Mutating a nanobody against a Janibacter melonis polyketide cyclase family protein

The target is the Janibacter melonis polyketide cyclase / dehydrase and lipid transport protein, or possibly one domain of it.

Target sequence: MRVGRVDVVDDTFVRGAAEDVRAALDARGLPDPGATGWPRGCGVGEVEDRGPKGVRWVSTGRLVGSMEIWLEPVPGGTLVHHYVRGTGRHPWRSPATLARDHTVGWKRLVHEVKDEIEGRAQSAG

Starting nanobody, numbered sequentially along the chain: DVQLQESGGGLVQAGGSLRLSCAASGSNIRFKSRGWWRQAPGKEREFVARIRDTGIIRLADSVKGRFTISIDSAENTLALQMNRLKPEDTAVYYCFAFANRLYWGQGTQVTVSS

Here is the predicted structure of the unmutated complex.
Amino acid sequence: MRVGRVDVVDDTFVRGAAEDVRAALDARGLPDPGATGWPRGCGVGEVEDRGPKGVRWVSTGRLVGSMEIWLEPVPGGTLVHHYVRGTGRHPWRSPATLARDHTVGWKRLVHEVKDEIEGRAQSAG
Amino acid sequence: DVQLQESGGGLVQAGGSLRLSCAASGSNIRFKSRGWWRQAPGKEREFVARIRDTGIIRLADSVKGRFTISIDSAENTLALQMNRLKPEDTAVYYCFAFANRLYWGQGTQVTVSS
């Protein structure tokens, strides 16, 4: 069993309202296990839904701790903050590998949201 | 393009039930997820329920045990069965559907009187 800290901090700017960003993330299945950008082998414990401000949840299984998406309104859009703070517990993957894999998956997901919202805004008449 | 149409809203006494429906038209898109959000006057939009093409369902804590989300396979329409309604469930209910982008309905009013 490989055990150790997993910390992820990511910020992504989206040119759109926090409420729309939140709905787009939710539609992609967050925080459900198995959604795009979600670490494999993790469960979801208590979920704190903060509406357009975001969502925080307890992660269980292979990553034990907290995950958070905080949607900060800023001039011109929303700054999407993602935090993972916990302990990796994997039979053969290091905590660093878990953090990296999660970051890659999260970036893919949040950029899909960014492209959707910003593409819609550009094409709307 | 896809158009979503809600139906089934109305006025009901506390403790009563309503069934909302959401039909999609204008395109033959397979949706990855569908669901409901609601918004009460002066409040932020609130997640209610989502069903994914994988069958995974998520309900807001405030509606667990009272609301059921489903897909009517015969009509391929989204449904929300709302039981034991409370005055705090009063809101405009919006259906959504996601495929390559997020689509919204126009909303249907649900009013729960005490």

All structures and effects on binding here are computed estimates, untested by experiment.

1. Do N100S and L102P in CDR3 weaken the binder, given that Asn100 has no lasting target contact, while Leu102 rests on target Ala23 and Ala27 and hydrogen-bonds through its backbone to target Glu116? Yes, predicted binding is far weaker. No reliable pose emerges, perhaps because proline lacks an amide hydrogen and constrains the loop. The starting design remains the template, the best design so far.

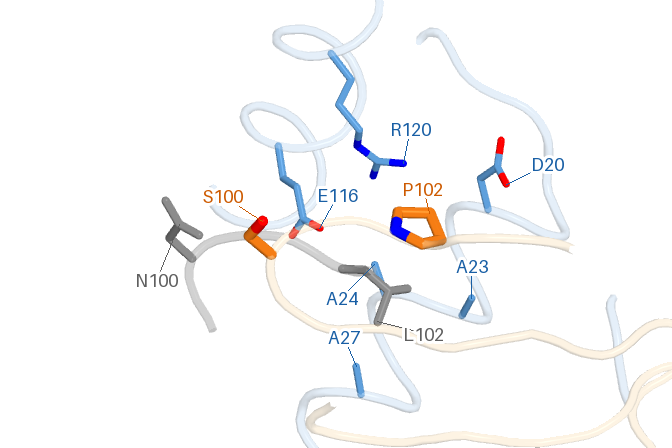
L102P and N100S near target Ala23, Ala27 and Glu116, with old side chains gray, new ones orange and target residues blue. Here and below, any dashes link polar atoms that lie close in one sampled model; the text counts only contacts that most of the models share.

2. How is binding affected by S33A in CDR1 and F98Y in CDR3, where Ser33 hydrogen-bonds to the target's Ala27 backbone and Phe98 lies against target Ala27 and Arg28? Very negatively, by prediction. Tyr98 keeps those contacts and adds a hydrogen bond to Arg28, and binder Arg58 gains a salt bridge to target Asp49. Ala33, however, only grazes Ala27, so losing the serine hydroxyl may outweigh both gains.

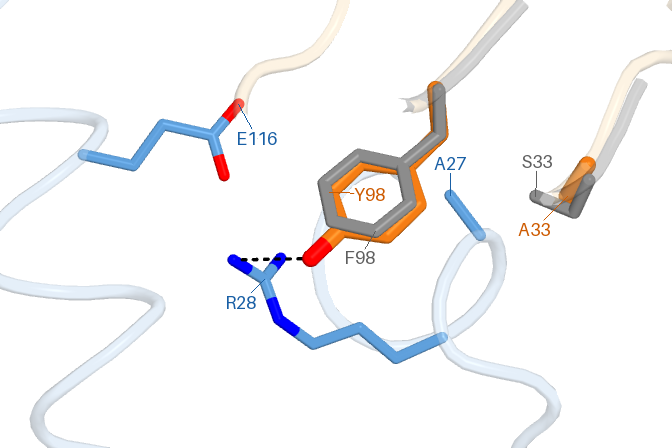
F98Y and S33A near target Ala27, Arg28 and Glu116.

3. What word describes pairing S33A, which removes that bond to target Ala27, with R52K in CDR2, where Arg52 leans on target Gly29? Decline, and a large predicted one. The candidate has no dependable pose. The missing hydroxyl is again a suspect, although the shorter lysine may contribute.

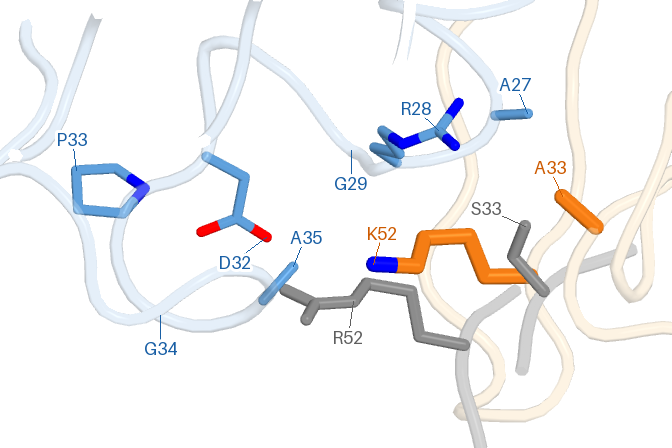
R52K and S33A near target Ala27 and Gly29.

4. Is the binder weaker with F96A and F98I in CDR3, where both phenylalanines touch target Ala27 and Phe98 also meets target Arg28? Yes, much weaker in the model. Its placement becomes uncertain, possibly because removing both rings leaves too little nonpolar surface against this target helix.

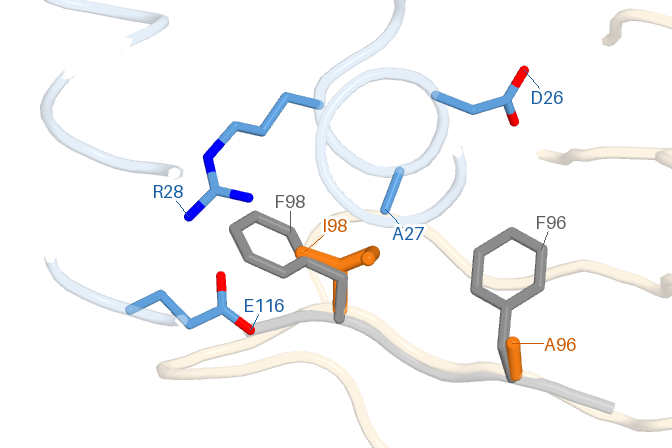
F98I and F96A, overlaid on the template's pose, near target Ala27 and Arg28.

5. How does binding respond to R52N and N100E, which replace the arginine on target Gly29 and an asparagine with no stable partner? It is predicted to worsen. Neither new residue holds a contact, while binder Arg50 loses its bond to the target's Leu30 backbone and binder Arg58 leaves target Pro31. Asparagine may be too short to help seat CDR2.

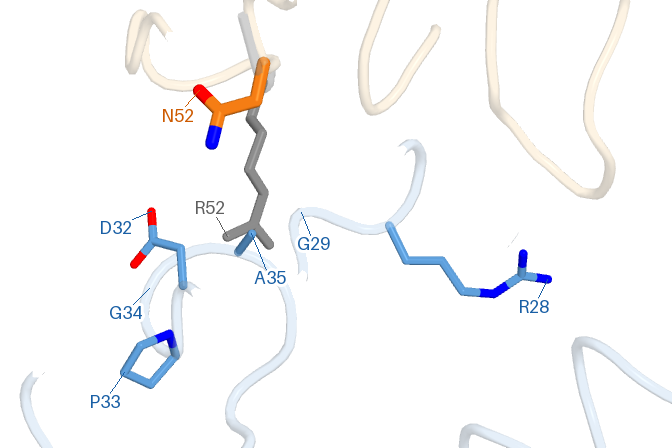
R52N near target Gly29, Asp32 and Ala35.

6. What follows from I56Y in CDR2 and L102I, where Ile56 skims target Asp32 and Pro33, and Leu102 engages target Ala23, Ala27 and Glu116? Deterioration, as modeled. Tyr56 settles against Asp32 and Ile102 preserves leucine's contacts, but binder Arg50 again loses its bond to target Leu30. The bulky tyrosine may nudge CDR2 out of place.

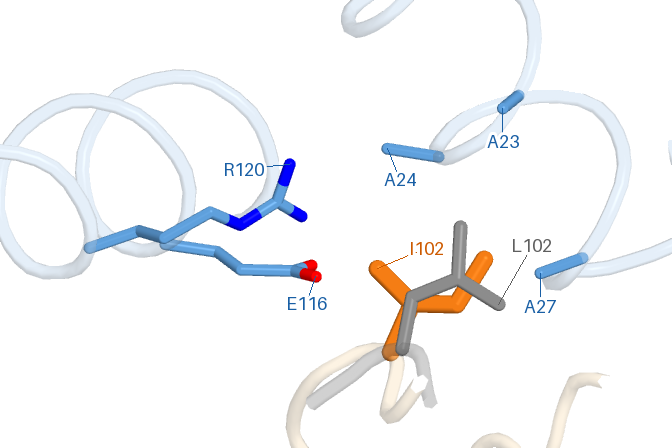
L102I near target Ala23, Ala27 and Glu116.

7. Might R58H in CDR2 and F96E weaken binding, given that Arg58 touches target Pro31 and forms a salt bridge with target Asp32, while Phe96 covers target Ala27? Yes, the expected loss is large. No trustworthy pose results. Histidine is probably too short and too weakly charged for the bridge, and glutamate may bury a charge beside a nonpolar patch.

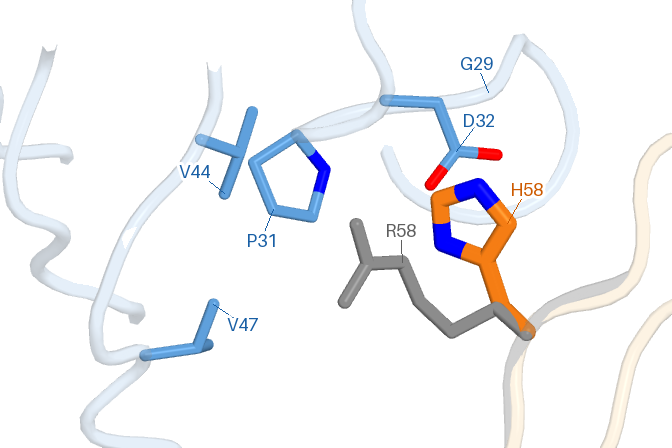
R58H, overlaid on the template's pose, near target Pro31 and Asp32.

8. How is binding affected by R52G and the CDR3 mutation R101K, where the arginines rest on target Gly29 and Glu116, respectively? Predicted binding falls sharply. The model cannot place the candidate reliably. Glycine may loosen CDR2, but its effect cannot be separated from the lysine's.

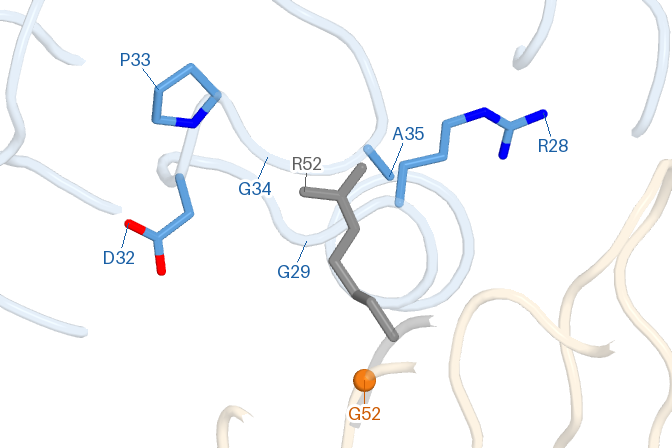
R52G near target Gly29, Asp32 and Ala35.

9. Which word fits R58Y and F96Y, replacing the arginine at target Pro31 and Asp32 and the phenylalanine on target Ala27? Decline, computed to be steep. There is no convincing pose to inspect. Tyrosine cannot supply a positive charge to Asp32, which is a plausible cause.

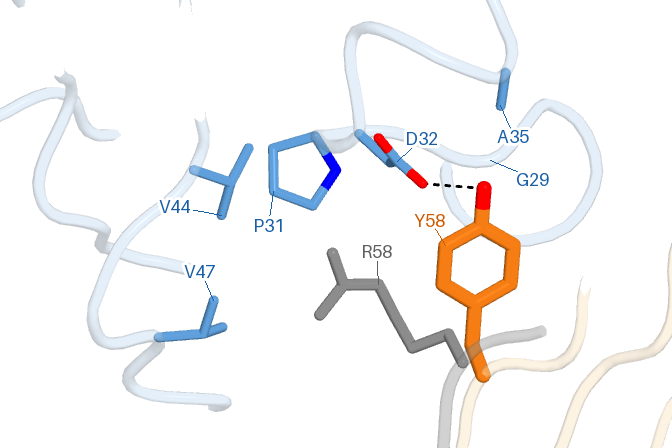
R58Y near target Pro31 and Asp32.

10. Would R52Q and F96Y make a weaker binder, with Arg52 lying on target Gly29 and Phe96 on target Ala27? No, it is predicted to be stronger, in fact, and this candidate becomes the template. Tyr96 stays on Ala27, while Gln52 brushes target Arg28, Gly29, Asp32, Gly34 and Ala35. A neutral, fairly long side chain may suit this stretch, though such light contacts do not settle which mutation helps. Tyr96's presence here points to R58Y as the trouble in candidate 9.

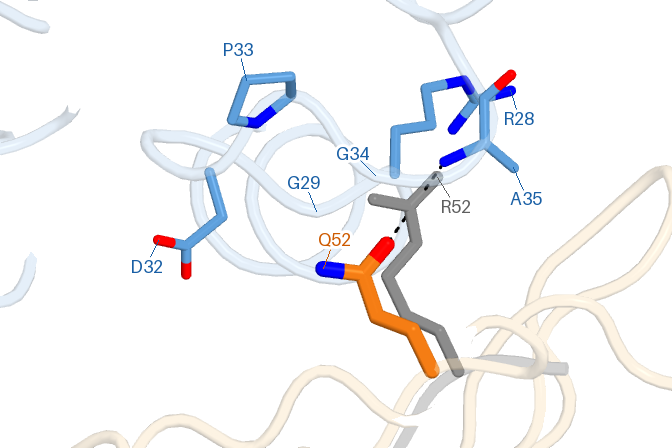
R52Q near target Arg28, Gly29, Asp32, Gly34 and Ala35.

11. What happens to binding with Y96G and R101V, where Tyr96 touches target Ala27, and Arg101 meets target Glu116 close to the like charge of target Arg120? It improves in the model, and both mutations join the template. Gly96 has no persistent contact, and Val101 still meets Glu116. In the binder's framework, Trp37 and the Arg45 backbone gain hydrogen bonds to target Asp26 and Glu19, respectively. Removing the ring may let the framework settle, and reduced repulsion could also help.

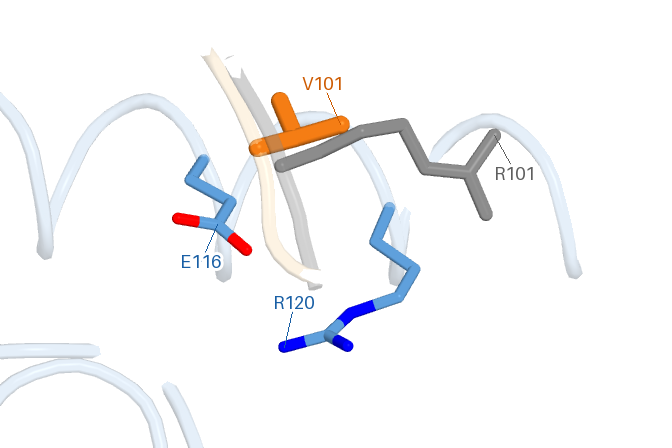
R101V near target Glu116 and Arg120.

12. What verdict captures Q52N and I56V, now that Gln52 hydrogen-bonds to the target's Ala35 backbone and Ile56 grazes target Asp32 and Gly34? Loss, predicted to be severe. Neither replacement maintains a contact, and binder Arg50 loses its bond to target Leu30. Each side chain is one carbon smaller and apparently falls short of the target loop.

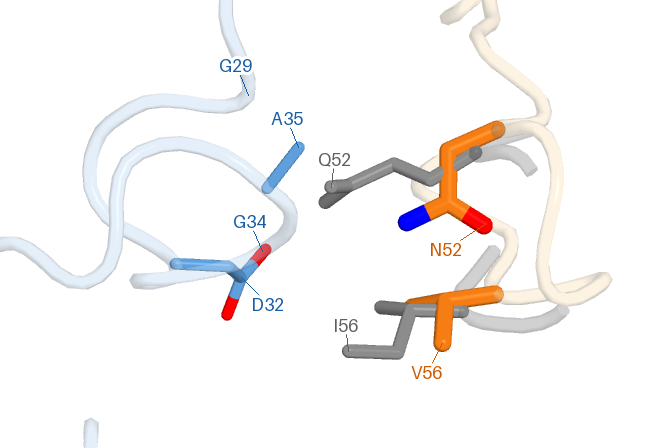
Q52N and I56V near target Asp32, Gly34 and Ala35.

13. Do the reversions Q52R and V101R weaken a binder whose Gln52 bonds to target Ala35 and whose Val101 rests on target Glu116? Yes, greatly, according to the prediction. The arginines touch the same partners, but the Ala35 hydrogen bond disappears, as does one from binder Arg45 to the target's Glu19 backbone. Simple contact seems a poor substitute for glutamine's bond.

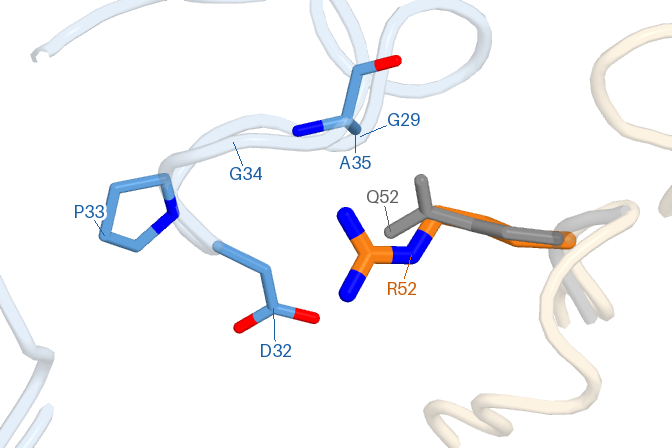
Q52R near target Gly34 and Ala35.

14. How is binding affected by A99S and V101R in CDR3, where Ala99 has no regular partner and Val101 touches target Glu116? Hardly at all, by prediction, so the template stays. Ser99 finds no steady partner either, and Arg101 keeps the Glu116 contact. This tolerance suggests that Y96G matters more in candidate 11, and Q52R in candidate 13, than the change at position 101.

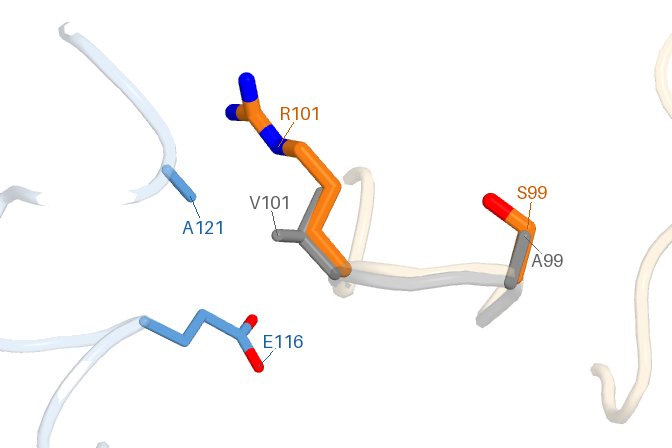
V101R and A99S near target Glu116 and Ala121.

15. What word sums up R50K and R58P in CDR2, where both arginines form salt bridges with target Asp32, Arg50 bonds to the backbone of target Asp26, Gly29 and Leu30, and Arg58 touches target Pro31? Decline, expected to be drastic. The pose is unresolved. Lysine probably cannot reproduce arginine's several simultaneous bonds, and proline removes a charge while possibly distorting the backbone.

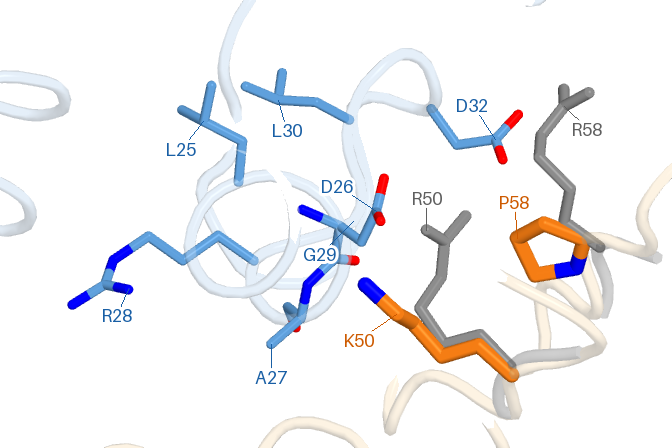
R50K and R58P, overlaid on the template's pose, near target Asp26, Gly29, Leu30 and Asp32.

16. Is binding weaker after S33M and V101R, which replace the serine bonded to target Ala27 and the valine on target Glu116? Yes, far weaker as computed. Met33 touches Ala27 without the hydrogen bond, and Arg101 scarcely reaches Glu116. Binder Trp37 loses its hold on target Asp26, and the binder's Arg45 backbone its bond to target Glu19. Since candidate 14 tolerates V101R, the bulky, hydroxyl-free methionine is the likelier cause.

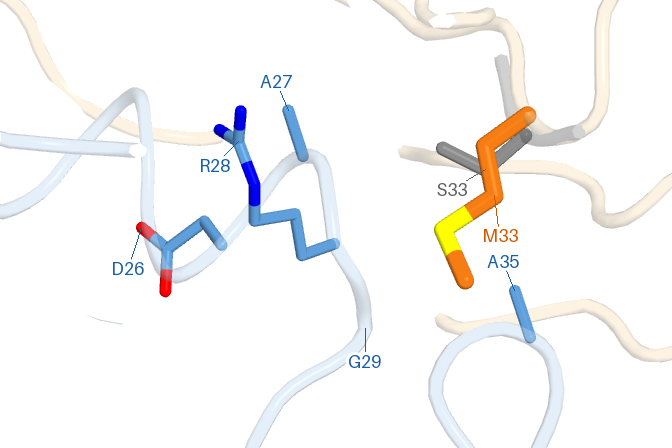
S33M near target Asp26 and Ala27.

17. How does binding fare with R50W and L102N, where Arg50 engages target Asp26, Gly29, Leu30 and Asp32, and Leu102 meets target Ala23, Ala27 and Glu116? Very poorly, the model predicts. No credible pose appears. Tryptophan presumably breaks the charged network, while asparagine brings a polar group to two nonpolar alanines.

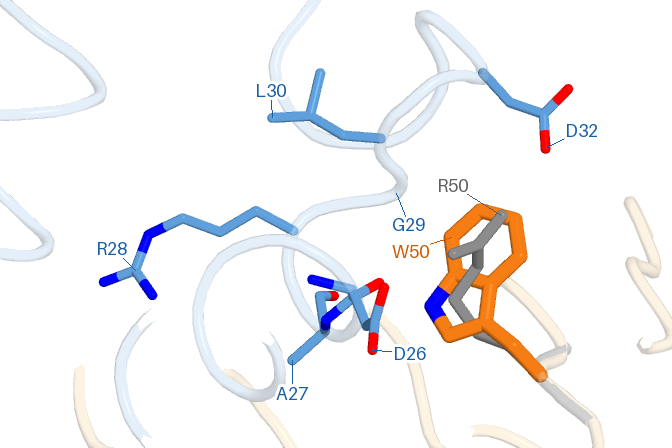
R50W, overlaid on the template's pose, near target Asp26, Gly29, Leu30 and Asp32.

The best design is candidate 11, which differs from the start by R52Q, F96G and R101V. It has a confidently modeled interface and is predicted to bind better than the starting nanobody.

Final sequence: DVQLQESGGGLVQAGGSLRLSCAASGSNIRFKSRGWWRQAPGKEREFVARIQDTGIIRLADSVKGRFTISIDSAENTLALQMNRLKPEDTAVYYCGAFANVLYWGQGTQVTVSS

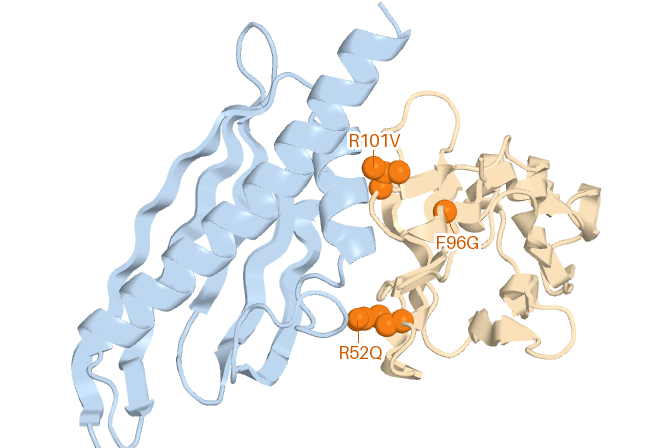
The final complex, with the target pale blue, the binder pale orange and side chains that differ from the start as orange spheres.

Against the target loop from Gly29 to Ala35, the predictions favor arginines at binder positions 50 and 58, paired with target Asp32, and glutamine at 52, long enough to bond to the target's Ala35 backbone. Along the preceding target helix, they favor a small hydroxyl at binder position 33 and nonpolar cover from binder Phe98 and Leu102. Binder position 96 needs no ring when Phe98 remains, and 101 appears to accept valine or arginine. Framework Trp37, Glu44, Arg45, Phe47 and Trp104 also contact the target, but are never mutated.

The predictions disfavor removing the binder's Ser33 hydroxyl, replacing Arg50 or Arg58, shortening Gln52, or putting proline or asparagine at 102. Because every candidate carries two mutations, each of these single-position preferences remains an inference.